# Designing a minibinder for a DUF3783 protein

The target is a DUF3783 domain-containing protein from Clostridiaceae.

Target sequence: MLNNHKSILIYGLDKEGQQALIAPNYSTIVISKEMANMKIKEIIDGYKFESNDKELPEEKVVIFNNFTDEELQGMIKLIRAVAPGCILAVVTPTSIDWTFAYLVEHLMEEREWYRSQQKGRS

Starting binder: QIVIEFRLENGDVSEALRIIREVQEELKEEYPDEEPEPIQTILIDEDDDGNLVFVARFEIGGIVYRVIVYLH

Predicted complex (target, then binder):
Amino acid sequence: MLNNHKSILIYGLDKEGQQALIAPNYSTIVISKEMANMKIKEIIDGYKFESNDKELPEEKVVIFNNFTDEELQGMIKLIRAVAPGCILAVVTPTSIDWTFAYLVEHLMEEREWYRSQQKGRS
Amino acid sequence: QIVIEFRLENGDVSEALRIIREVQEELKEEYPDEEPEPIQTILIDEDDDGNLVFVARFEIGGIVYRVIVYLH
């Protein structure tokens, strides 16, 4: 039953935020800086992380894997209340093969791009 | 790059994600000789009023596409 596991990858949240996101219907995976060079697929599959020198930004990040649209709606509402300003994204067939650090870098770039468009400058 | 925007009245997450997938499929039909890449990222952010926004990025034929869906 590969890729059927619902999981949430969380990074940069304090322990209260981590606890608020734990539930029995999905796996909660707390990302540490030592996991930065692990691929998303490896993290979800539960492989051992390796120590590395890759730095991660000081950002709050929550990434959803394999949730239904209804479940996602509820999770977004909860996270906005518990960890405002968090980078939110879903795992895609492309990003599942990226390292966590690479994915976060891309999400930050997309957020910066999107927010610059809101100011009407391009 | 090419930016395509949708603004949904009373839309939900399901409709936003469906629109993103449908737009990619329509663009794939317009470029039958290109192999489209899967969606690269789907960012979930907020507009200035605090409404949810989905920003999807993908590439077809070396052209970057971004599909933005605002949920009002």

All structures and binding effects here are computed rather than measured, and could be mistaken.

## Round 1

Q: What do I42F and L52G do in the binder's second and third strands?

A: The pair underperforms in silico. F42 keeps the backbone hydrogen bond to target V90 but loses contact with target T92. Glycine, lacking a side chain, gives up L52's packing against target I76 and R80. Either loss could matter, and the starting design remains the parent.

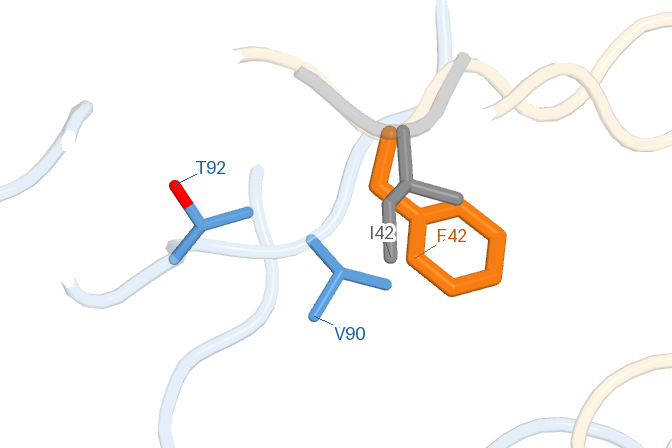
I42F beside target V90 and T92, with the old side chain gray, the new one orange and target residues blue. Dashes in these pictures mark polar contacts in a single prediction; the text goes by what most predictions agree on, which may be fewer bonds.

## Round 2

Q: How do D12L, in a loop, and D45Q, in the second strand, fare?

A: Together they are predicted to bind better, and become part of the parent. Position 12 only grazes target Q73 either way. Q45 gives up a salt bridge to target R115, but its longer, neutral side chain lies against target R111 as well as Y114. That packing may help, though neither substitution is tested alone.

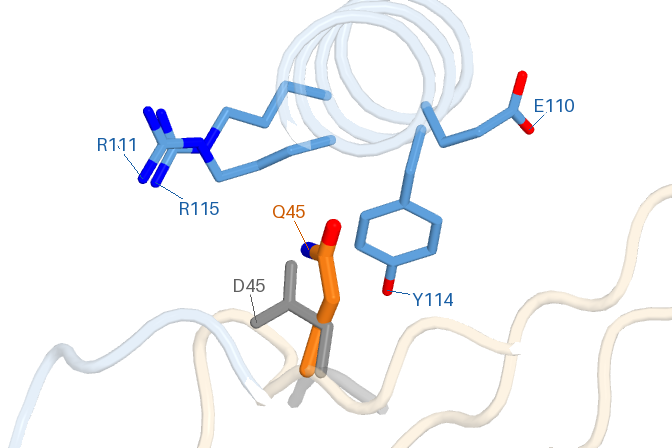
D45Q with target E110, R111, Y114 and R115.

## Round 3

Q: What happens with I44L and E46K, both in the second strand?

A: Predicted binding is far worse, so the parent stands. L44 retains target I76 and L88 but no longer reaches F64. K46 replaces a salt bridge to target R80 with a nearby like charge. Repulsion is the likelier culprit, although the lost packing may contribute.

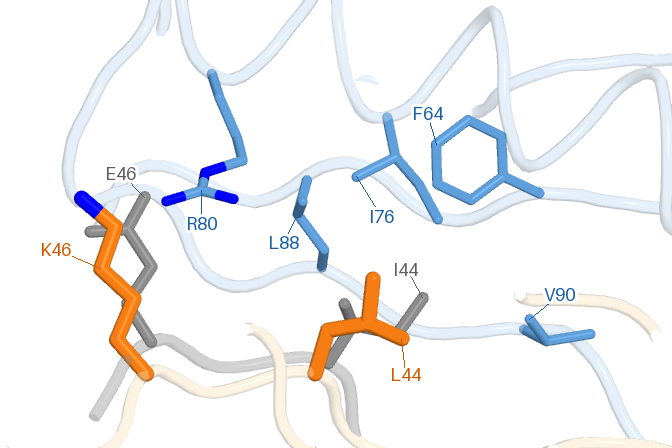
I44L and E46K with target F64, I76, R80, L88 and V90.

## Round 4

Q: What about R18I in the helix with L43M in the second strand?

A: They perform about like the parent in silico and are not kept. Position 18 only brushes target D69, before and after. Flexible M43 adds target I87 to leucine's contacts with L107, E110 and R111, while some packing elsewhere disappears, perhaps offsetting the gain.

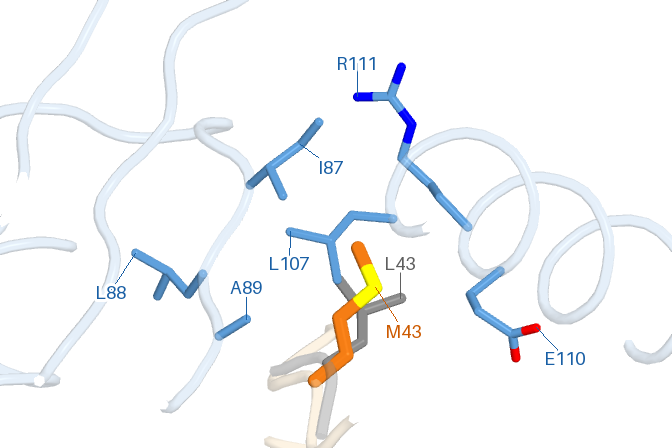
L43M with target I87, L88, A89, L107, E110 and R111.

## Round 5

Q: Does S14A, in the helix, change anything?

A: Predicted binding hardly moves, and serine stays. Alanine still rests against target D69 and also touches E70, suggesting that the hydroxyl is dispensable.

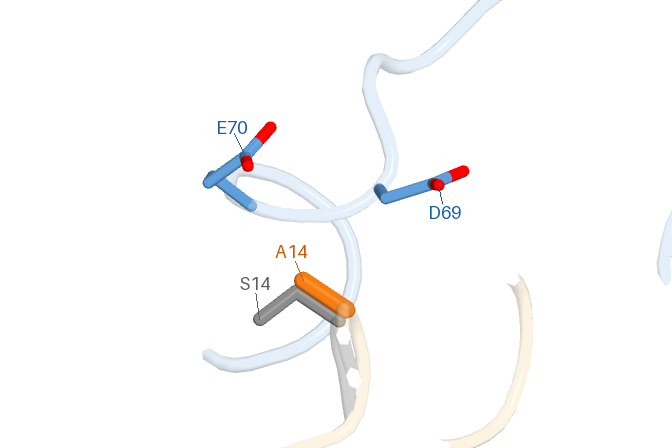
S14A with target D69 and E70.

## Round 6

Q: What comes of the loop substitution D48E?

A: It ties with the parent in silico and is set aside. Neither acidic side chain makes lasting contact with the target, so the extra length presumably has nothing to act on.

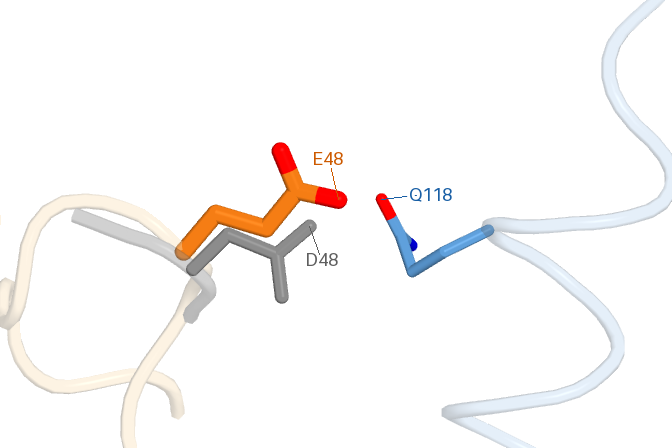
D48E with target Q118.

## Round 7

Q: How does V13Y in the helix fare alongside L52S in the third strand?

A: This design is predicted to bind worse and is dropped. Bulky Y13 adds contacts with target D69 and L72 but loses a backbone hydrogen bond to Q73, while binder L17 and R21 disengage from target D69. S52 hydrogen-bonds to target R80 but abandons I76. As in round 1, removing L52 accompanies a decline, though again a second substitution could be responsible.

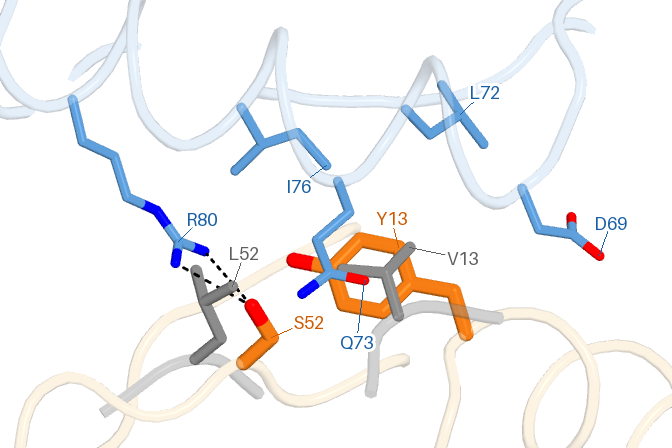
V13Y and L52S with target D69, L72, Q73, I76 and R80.

## Round 8

Q: What follows from E5F in the first strand and L17A in the helix?

A: The variant underperforms in silico, leaving the parent in place. F5 forfeits a salt bridge to target R121 and finds no stable replacement. Short A17 scarcely reaches target D69, which leucine lay against. Either change could explain the result.

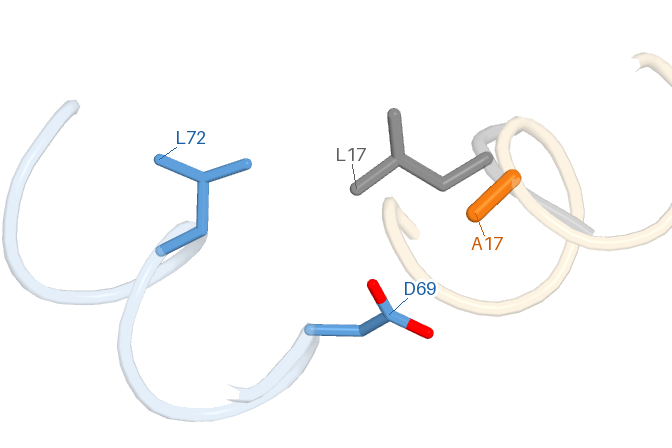
L17A with target D69 and L72.

## Round 9

Q: What does Q40K do in the second strand?

A: It is predicted to bind worse, and glutamine stays. Both residues make a backbone hydrogen bond to target T92 and lie against T94 and W98. Lysine adds a positive charge, but the contacts leave the decline unexplained.

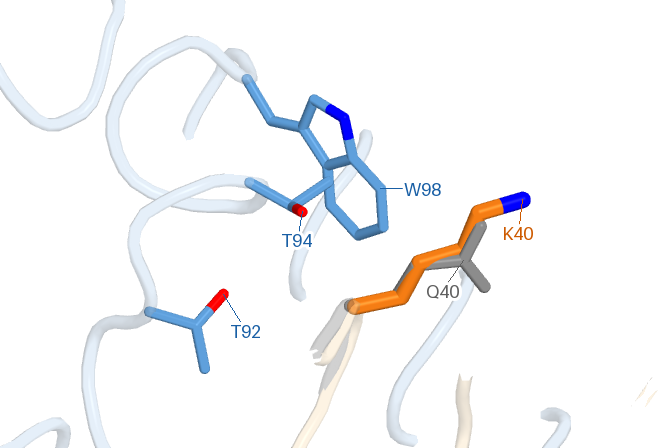
Q40K with target T92, T94 and W98.

## Round 10

Q: And T41V, one position along?

A: Valine underperforms threonine in silico and is not adopted. Swapping the hydroxyl for a methyl preserves contact with target W98 and L107 and adds E110, but binder I42 loses target T92. Threonine may help seat this strand.

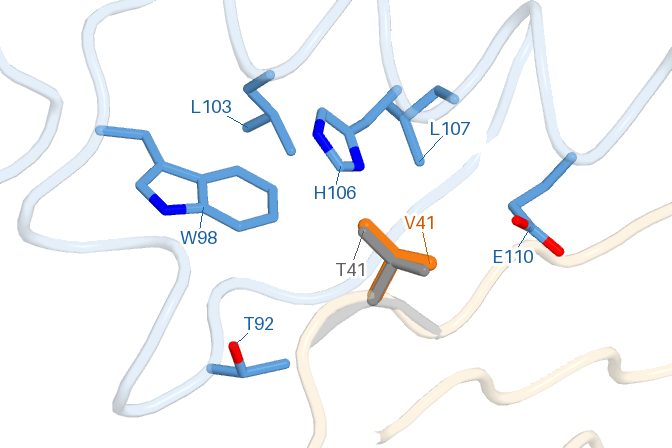
T41V with target T92, W98, L103, H106, L107 and E110.

## Round 11

Q: How does Y70H, in the fourth strand, compare?

A: The prediction is essentially unchanged, as is the parent. The smaller ring settles against target Y114, which tyrosine only skimmed, while binder V55 loses target W113. The two effects may cancel.

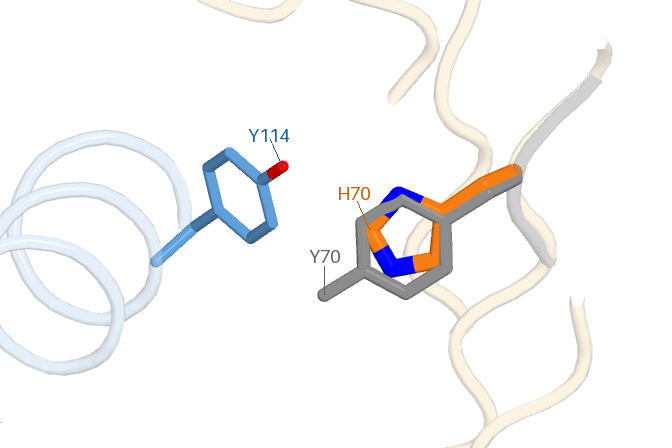
Y70H with target Y114.

## Round 12

Q: What does T41N do in the second strand?

A: Asparagine is predicted to bind worse, so threonine remains. N41 hydrogen-bonds to target H106 and keeps L107, but leaves W98. As with valine, binder I42 loses target T92. Threonine's combination of branching and a hydroxyl may suit this spot better than either feature of shape or polarity alone.

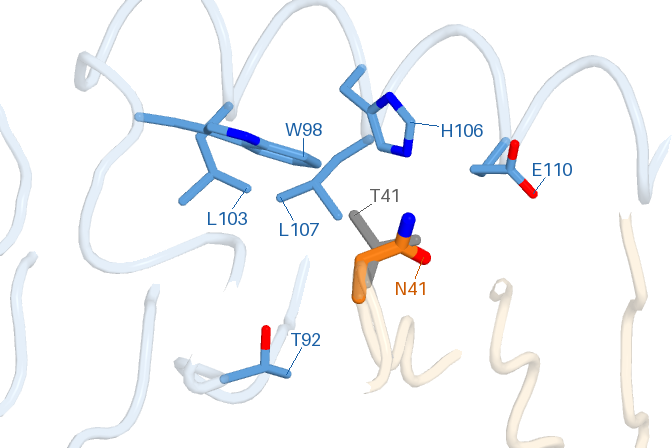
T41N with target T92, W98, L103, H106, L107 and E110.

## Round 13

Q: What about E37N, in the loop before the second strand?

A: It outperforms the parent in silico and is carried forward. Glutamate had no persistent target contact. Shorter, neutral N37 nestles against target P93 and makes a backbone hydrogen bond to T94, taking over both roles from binder P38. Binder I39 also gains packing against target T92, suggesting a better-seated loop.

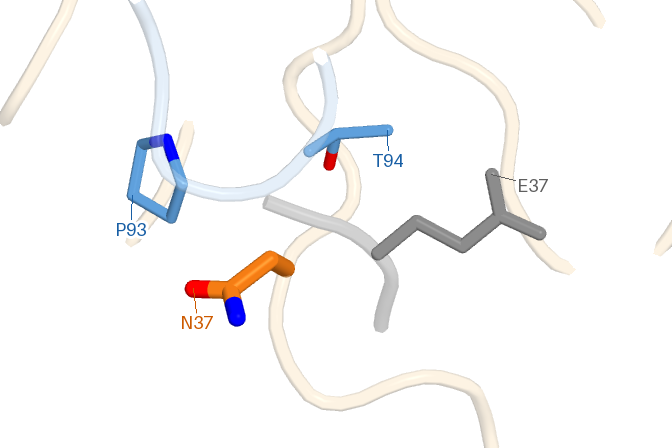
E37N with target P93 and T94.

## Round 14

Q: How do Q40K and D48E behave on this new parent?

A: Predicted binding is about level, and neither is retained. K40 keeps its hold on target T92 and W98 and adds T94, while E48 remains out of contact. The penalty of round 9 is absent, but both the parent and the accompanying substitution differ, so the reason is unclear.

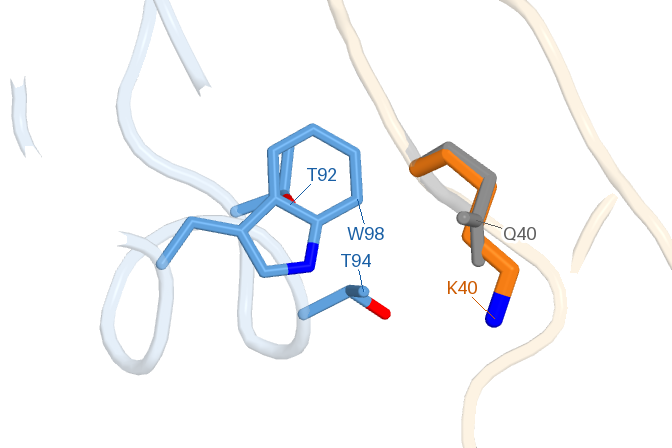
Q40K with target T92, T94 and W98.

## Round 15

Q: What if Q40K is paired with S14A?

A: The pair matches the parent in silico without replacing it. A14 touches target D69 as serine did. K40 again adds target T94, while binder Q45 loses target Y114. Lysine seems tolerated here, without evident benefit.

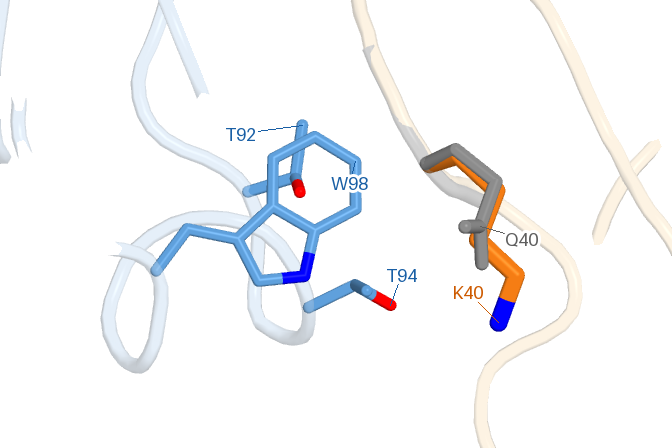
Q40K with target T92, T94 and W98.

## Round 16

Q: What does L17M do in the helix?

A: It is predicted to bind about as well, and leucine stays. Methionine keeps target D69 and reaches L72, as binder V13 now does too. Extra contact evidently need not improve the prediction.

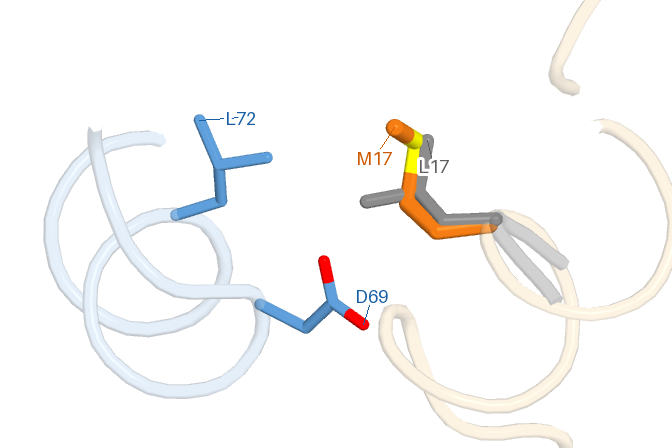
L17M with target D69 and L72.

## What this target wants

The best design is the parent from round 13, carrying D12L, D45Q and E37N. It far outperforms the start in silico, with a confidently predicted interface.

Final binder: QIVIEFRLENGLVSEALRIIREVQEELKEEYPDEEPNPIQTILIQEDDDGNLVFVARFEIGGIVYRVIVYLH

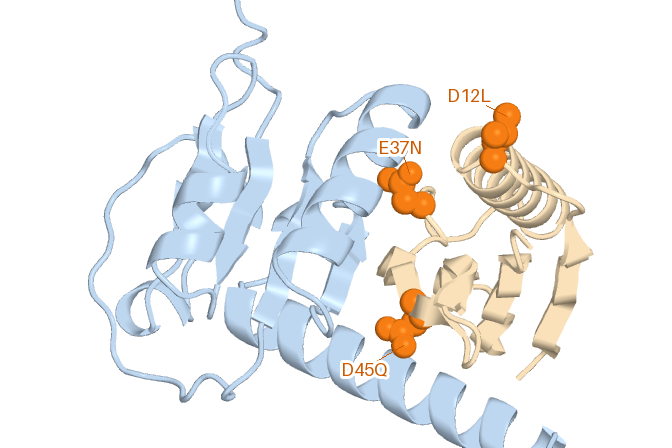
The whole final complex, with the target pale blue, the binder pale orange and side chains that differ from the start as orange spheres.

The predictions favor a binder strand paired with the target's, with I42 and I44 bonding backbone to backbone with target V90 and L88. Along it, they favor threonine at 41 against target W98 and L107, leucine or methionine at 43, and an acid at 46 facing target R80. Asparagine suits the loop at 37, and glutamine is the safer choice at 40.

Paired substitutions suggest, less firmly, keeping isoleucine at 42 and 44, glutamine at 45, and hydrophobic V13 and L52 against target I76. Position 17 accepts leucine or methionine beside target D69. Binder V3, V53, V55 and I68 cover target W113 and Y114, and R66 pairs with target E110, though these go untested.

The predictions argue against a positive charge facing target R80, shrinking L52, and valine or asparagine at 41. Conservative changes at 14, 48 and 70 make little computed difference.